# A minibinder on the helical surface of a DUF1492 domain-containing protein

The binder covered a long, mostly helical surface of a DUF1492 domain-containing protein, where hydrophobic side chains lay among polar and charged ones.

Target sequence: MNTKTYLSQARYLDMRIKSKLQQVDSLNELATNCTSVLTGMPRNPSASTSRMADAICKIVDLQNEINRDIDTLVDLKKEIMGVVKAVANPEHQTLLEKRYLCFLSWEKIAVDMGYDLRYTHKLHIRALEECKVPASSEVDTKRH

Starting binder, 73 residues: DKLAEFARELARSLSRAGRLARALRGSSTPTGPIAARFARSAVEFAFRRFRYALLTARMADKDDDEDDERRRR

Predicted starting complex, target first:
């Protein structure tokens, strides 16, 4: 696994968790709206009960997925913090912290550090080279 | 504060779960096992949501605080 992919895992997982939380909110609204629809028409109780139960089962499944994802995120952030703290160059360490632990955009990082965007990306490449790499250097050459 | 907002959001989520479980019971369908499973899942979810919020709040505080802790080491 290359260094950039490894460090990015926490940010992507965080985005996925937020997306699934939105899906849970949508399903909760759907289940609530099933009770609303019932007030408007006489007697289709088996169909509306089935839809509500289906929505609730999907909510439970999503909640279990999110629980596992959060547990994984906690572990990933611990590992990433260890890798970033081992970086000796303070400037490289600060950039990696801002990007991969604080999830800041490249524009915000550039402003915070007083660089233009092009130099920020160049500094990022050098910071990644300083990180301990799991045996993935061949993968880098494959994806040019 | 963010923690107070999050606690209120969790309370609202649990109240919604209770309302949905009661609606299932009122439908004259035997929904006890489904309602029990949903209530248990909602509690476990609330604990993990709280842990996730604390983790995120720590990062936001670190970013917001132009703190002097880093400089004293």
């Amino acid at each position: 696994m290359n260094t950039k992919t490894y460090l990015s895992q926490a940010r992507y997982l965080d985005m996925r968790i937020k997306s699934k939380l939105q899906q849970v909110d949508s399903l909760n609204e759907l289940a609530t709206n099933c009770t609303s629809v019932l007030t408007g028409m006489p007697r289709n109780p088996s169909a509306s009960t089935s839809r509500m139960a289906d929505a609730i089962c999907k909510i439970v499944d999503l909640q279990n997925e999110i629980n596992r994802d959060i547990d994984t995120l906690v572990d990933l952030k611990k590992e990433i913090m260890g890798v970033v703290k081992a970086v000796a160059n303070p400037e490289h360490q600060t950039l990696l912290e801002k990007r991969y632990l604080c999830f800041l955009s490249w524009e915000k990082i550039a402003v915070d550090m007083g660089y233009d965007l092009r130099y920020t990306h160049k500094l990022h490449i050098r910071a990644l080279e300083e990180c301990k790499v799991p045996a993935s250097s061949e993968v880098d050459t494959k994806r040019h | 504060d963010k923690l107070a907002e999050f606690a209120r959001e969790l309370a609202r989520s649990l109240s919604r779960a209770g309302r949905l479980a009661r609606a299932l019971r009122g439908s004259s369908t035997p929904t006890g096992p489904i309602a029990a499973r949903f209530a248990r899942s909602a509690v476990e979810f609330a604990f993990r949501r709280f842990r996730y919020a604390l983790l995120t709040a720590r990062m936001a505080d670190k970013d917001d605080d132009e703190d002097d802790e880093r400089r004293r080491r």

The binder's first helix lay against target N28, A31, M52 and I56. Its second ran from target I56 past L21, Q63 and I70 to K77 and L101. All structures, and every judgement of stronger, weaker or unchanged binding, came from computation rather than measurement. Each step applied swaps to the reference, the best binder up to that point.

## The second helix and its neighbours

Step 1 made T56→H + E66→R, at binder positions without steady target contacts. Predicted affinity increased greatly, and the variant became the reference. H56 hydrogen-bonded to target D14, while R66 found no steady partner. Binder M59 also gained target F103, and binder D63 formed a salt bridge with target K98. Histidine's longer reach plausibly helped, although neither swap was tested alone.

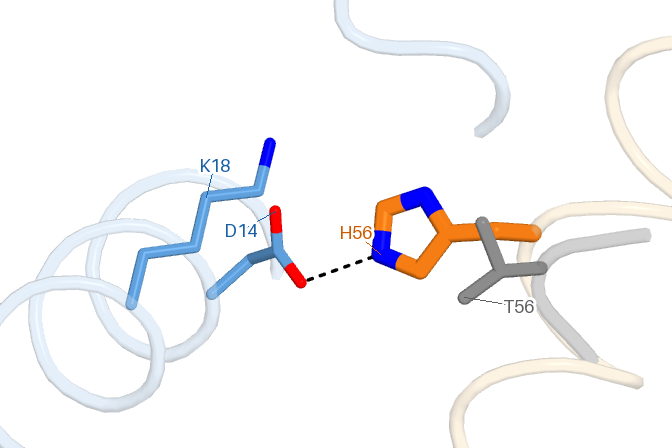
T56→H near target D14 and K18, with the old side chain gray, the new one orange and target residues blue. These views use one predicted model apiece and draw its polar contacts as dashes; a bond that most other predictions lack is treated as absent in the text.

Step 2 combined A17→F + Y52→R. A17 had no steady partner, whereas Y52 hydrogen-bonded to target D14 and packed against I17, L21, I70 and L73. The pair was predicted to be very harmful. No reliable binding arrangement emerged, so the loss could not be traced to either swap.

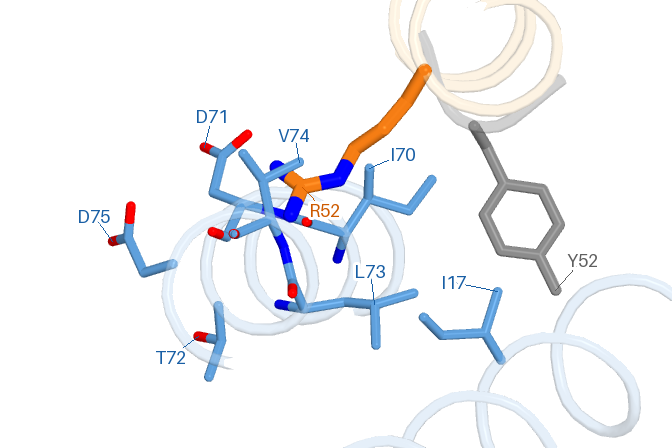
Y52→R, overlaid on the reference pose, with target I17, I70, D71 and L73.

In step 3, E44→D + L55→I altered a residue that grazed target N67 and one that rested on L73 and V74. The variant underperformed in silico. D44 still grazed N67, but I55 packed against K77 instead, and binder R37 and R49 gained salt bridges to target D61 and D25. These may not have compensated for leucine's hydrophobic contacts.

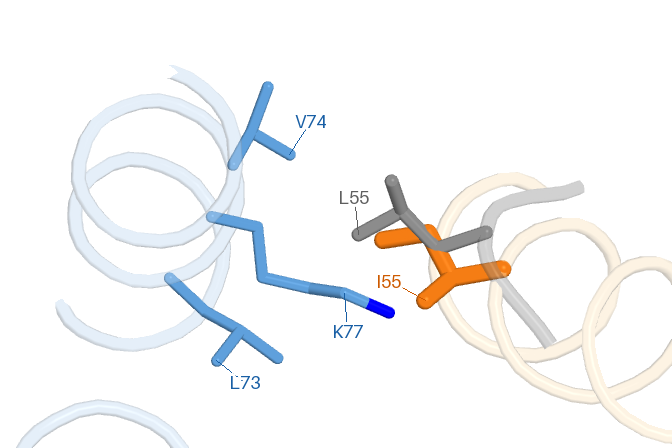
L55→I beside target L73, V74 and K77.

Step 4 introduced L24→Y + R51→Y. L24 had nestled against target M52, A53 and I56, and R51 had touched V74, close to the similarly charged K78. Predicted affinity decreased sharply, and the binder could not be placed with confidence. Tyrosine may have been too bulky for the leucine's site.

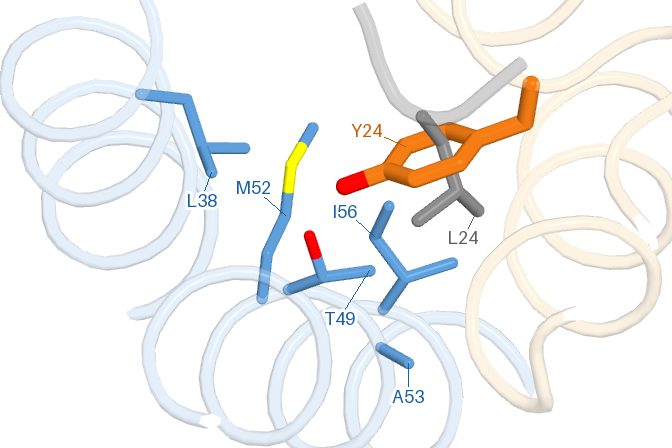
L24→Y, overlaid on the reference pose, with target M52, A53 and I56.

Step 5, E44→W + R51→K + Y52→E, revisited the residues at target N67, V74 and the patch around D14. It was predicted to be severely damaging and gave no dependable pose. Glutamate at 52 would have faced acidic D14, a plausible source of repulsion.

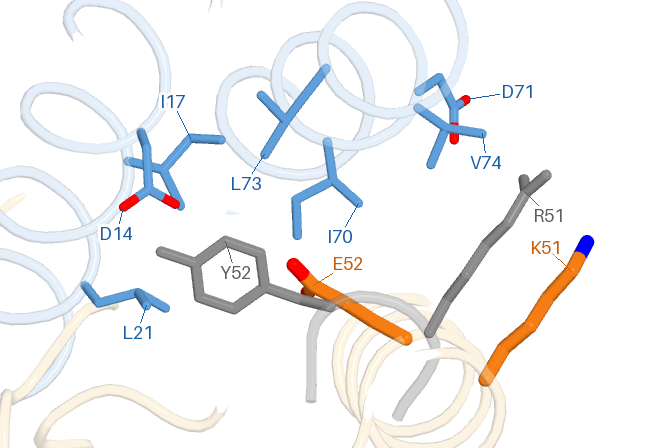
Y52→E + R51→K, overlaid on the reference pose, with target D14, I17, I70 and V74.

In step 6, A17→F + M59→F + D67→N, only M59 had steady partners: target K77, L101, C102 and F103. The variant underperformed badly in silico, leaving its contacts uncertain. It shared A17→F with step 2, which cast suspicion on that swap without isolating it.

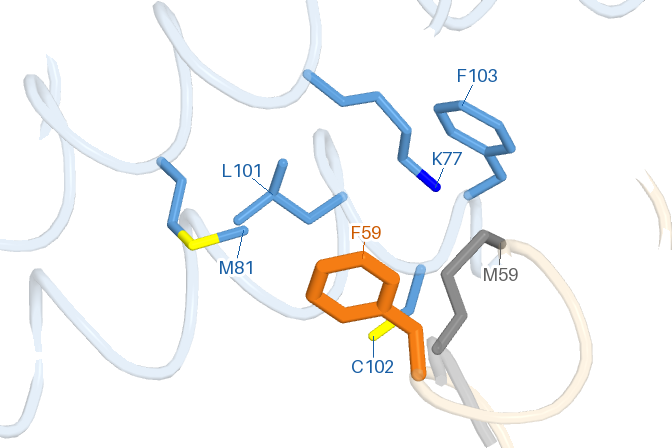
M59→F among target K77, M81, L101, C102 and F103.

## The surface around target N28, M52 and Q63

Step 7 paired R16→K + R37→Y. R16 had lain against target N28, and R37 had only brushed V60 and D61. Predicted affinity decreased steeply, with no trustworthy pose. Such modest original contacts did not explain so large a loss.

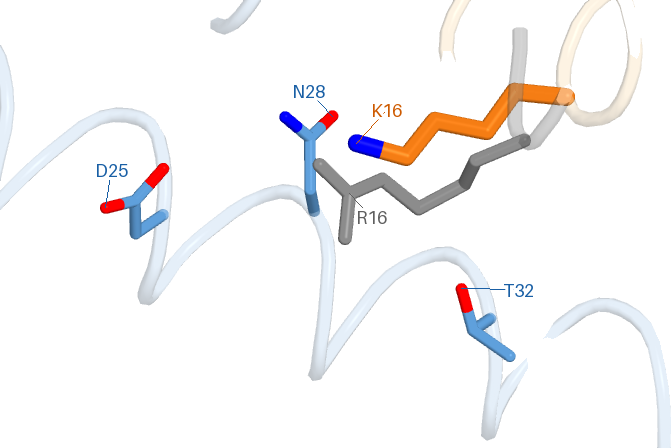
R16→K near target D25, N28 and T32.

Step 8 made L20→V + A42→L + H56→N, at residues that respectively packed on target A31, grazed Q63 and hydrogen-bonded to D14. The set was predicted to be very harmful. V20 met M52 and I56 instead, L42 still grazed Q63, and N56 only skimmed D14 and K77. Binder I34 gained target I56, but contacts with target N28, A53 and F103 disappeared. The lost hydrogen bond and shifted packing probably both contributed.

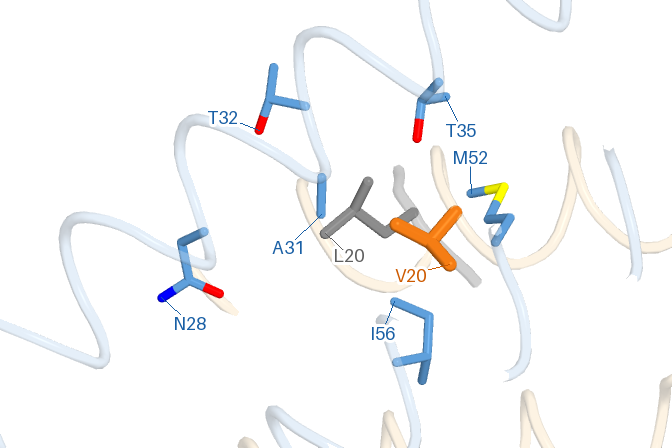
L20→V with target N28, A31, M52 and I56.

Step 9, S27→D + R37→N + H56→N, changed residues that touched target T49, brushed V60 and D61, and bonded to D14. It underperformed heavily in silico and yielded no credible pose. Removal of H56 was again a possible cause.

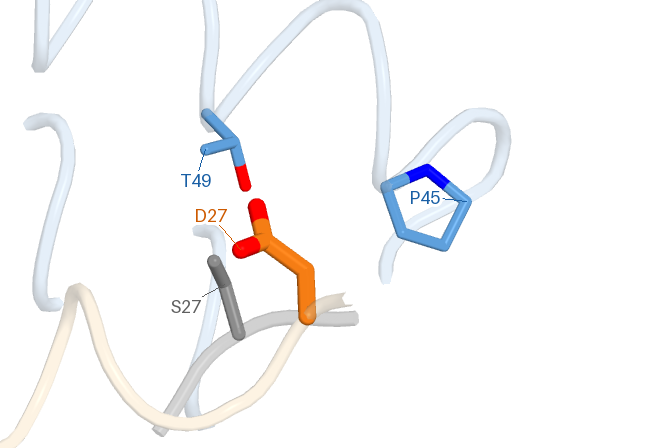
S27→D, overlaid on the reference pose, with target P45 and T49.

Step 10 applied L24→A + R37→S + F45→E. Besides the L24 site on target M52, A53 and I56 and the light R37 contacts, this affected F45, which sat among target L21, V24, Q63 and I66. Predicted affinity decreased greatly, and the placement was unresolved. Shrinking one hydrophobic anchor and charging another would be expected to cost packing.

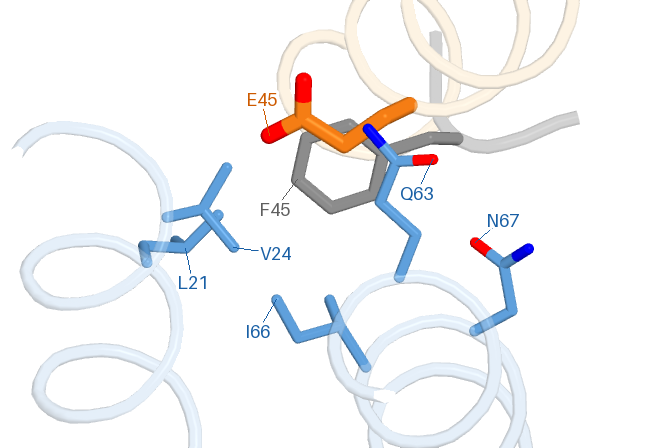
F45→E among target L21, V24, Q63 and I66.

Step 11 combined A42→S + F47→G + D67→N, where the only prior contact was a slight one between A42 and target Q63. The combination was predicted to be advantageous and became the reference. S42 hydrogen-bonded to Q63, while G47 and N67 made no steady contacts. A small hydroxyl suited the glutamine amide and offered the likeliest, though unproven, explanation.

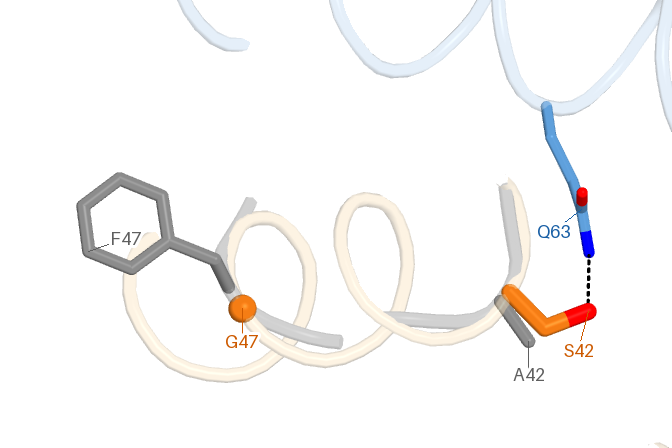
A42→S + F47→G, with target Q63.

Step 12 made R16→E + A17→F + R48→K. R16 had touched target N28, A17 had no steady partner, and R48 had packed against target N67 and paired with D71. Predicted affinity decreased. K48 kept both interactions, but E16 and F17 made only glancing contacts. Although binder E44 gained target N67, the first helix lost contacts with target T49, M52 and A53, suggesting that it had been unseated.

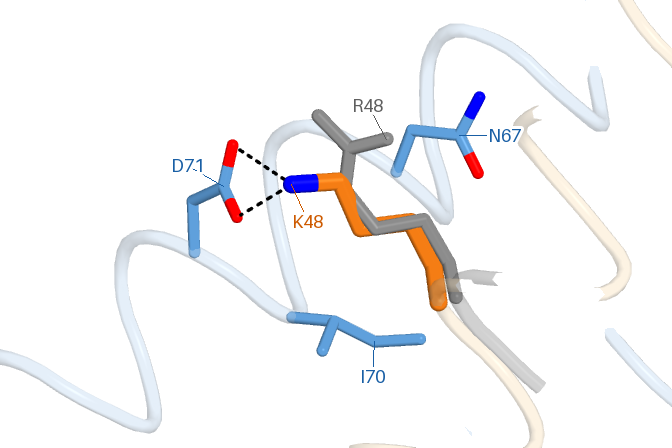
R48→K beside target N67, I70 and D71.

In step 13, E44→G + F45→W replaced the residue grazing target N67 and the ring among L21, V24, Q63 and I66. The pair was predicted to be highly damaging. G44 had no steady contact, and W45 lost V24. Binder F38 lost target I59 and the S42–Q63 hydrogen bond broke, although binder R37 paired with target D61. The larger ring may have displaced its neighbours, and glycine may have loosened the helix.

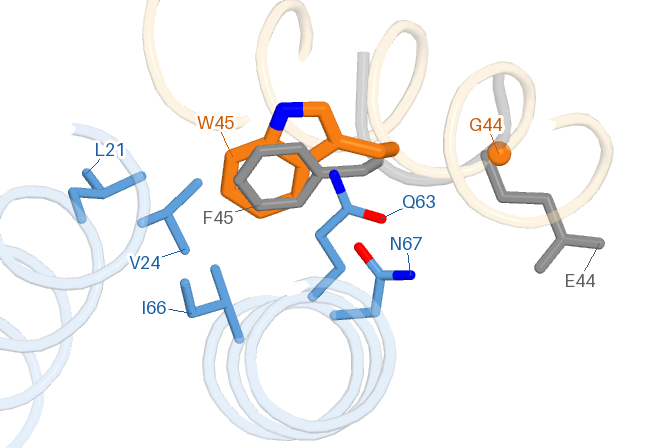
F45→W + E44→G with target L21, V24, Q63, I66 and N67.

## The surface from target D14 to F103

Step 14 introduced R40→A + L55→V + M59→F. R40 had no steady partner, L55 touched target L73 and K77, and M59 touched C102 and F103. The swaps were predicted to be tolerated, with essentially no change, so the reference stayed. V55 retained only K77, while F59 met K77, M81 and L101. Binder F45 lost target V24, and Y52 lost L21. The ring's new packing may have offset these losses.

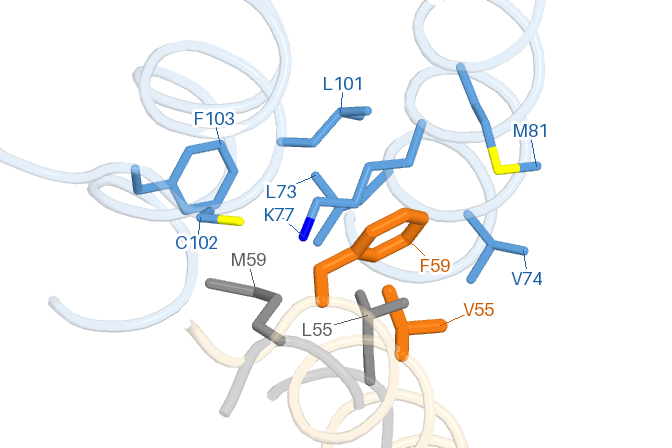
M59→F + L55→V with target L73, K77, M81, L101 and F103.

Step 15 combined I34→L + Y52→R + A60→R. I34 had touched target C57, Y52 had bonded to D14 and packed on I17, L21, I70 and L73, and A60 had no steady partner. The variant outperformed the reference in silico and replaced it. L34 added A53 and I56, and R60 grazed C102 and L104. R52 formed a salt bridge with D14 and kept I17, I70 and L73, despite nearby positive K18. Binder R48 and L55 gained target I70 and V74, while M59 exchanged C102 and F103 for M81. Arginine apparently supplied both charge pairing and aliphatic packing, which made A17→F the stronger suspect in step 2.

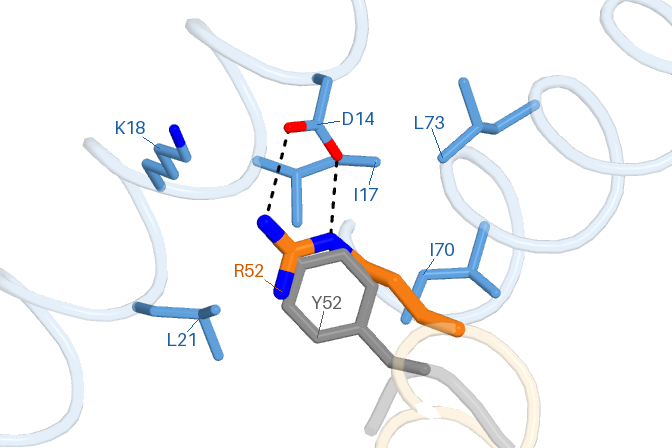
Y52→R among target D14, I17, K18, I70 and L73.

Step 16 made R49→H + R51→G + D63→H. R49 had rested on target L21, R51 had paired with D71 and touched V74, and D63 had paired with K98 and touched C102, near acidic D112. Predicted affinity decreased markedly, and no convincing pose remained. Removing two salt bridges together was a likely reason.

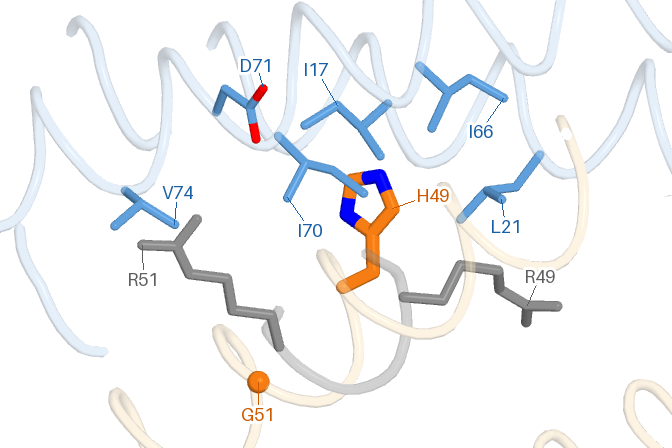
R49→H + R51→G, overlaid on the reference pose, with target L21, D71 and V74.

## The interface as a whole

The best design came from step 15 and carried I34→L, A42→S, F47→G, Y52→R, T56→H, A60→R, E66→R and D67→N. It far outperformed the start in silico, with a confidently modelled interface. In that model, binder R66 also reached target T94 and E97, and binder N67 hydrogen-bonded to target K98.

Its sequence: DKLAEFARELARSLSRAGRLARALRGSSTPTGPLAARFARSSVEFAGRRFRRALLHARMRDKDDDRNDERRRR

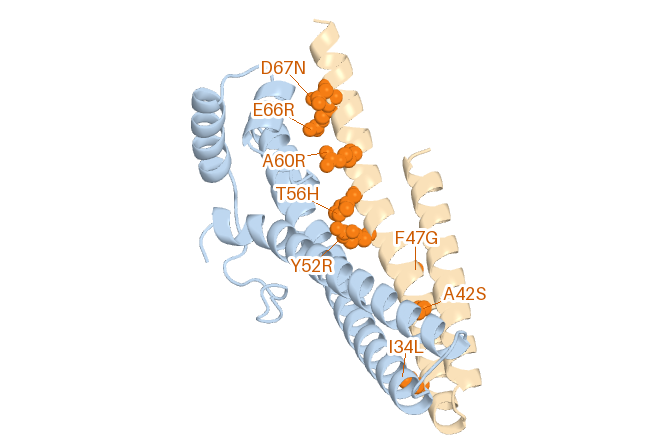
The final complex, with the target pale blue, the binder pale orange and side chains that differ from the start as orange spheres.

The predictions favored hydrophobic side chains of matched size: binder L24, L34 and F38 around target I56, F45 between target L21 and I66, and L55 at target V74. Position 59 accepted methionine or phenylalanine near target M81 and L101. Around this core, they favored complementary polar groups: S41 and S42 at target Q63, positive residues at 48 and 51 for target D71, R52 and H56 at target D14, and D63 at target K98.

Because swaps came in groups, the cautions remained inferences. The predictions argued against phenylalanine at binder position 17, replacing R16 or R37, resizing L24 or F45, placing glutamate at 45 or 52, exchanging H56 for asparagine, and stripping the salt bridges to target D71 and K98.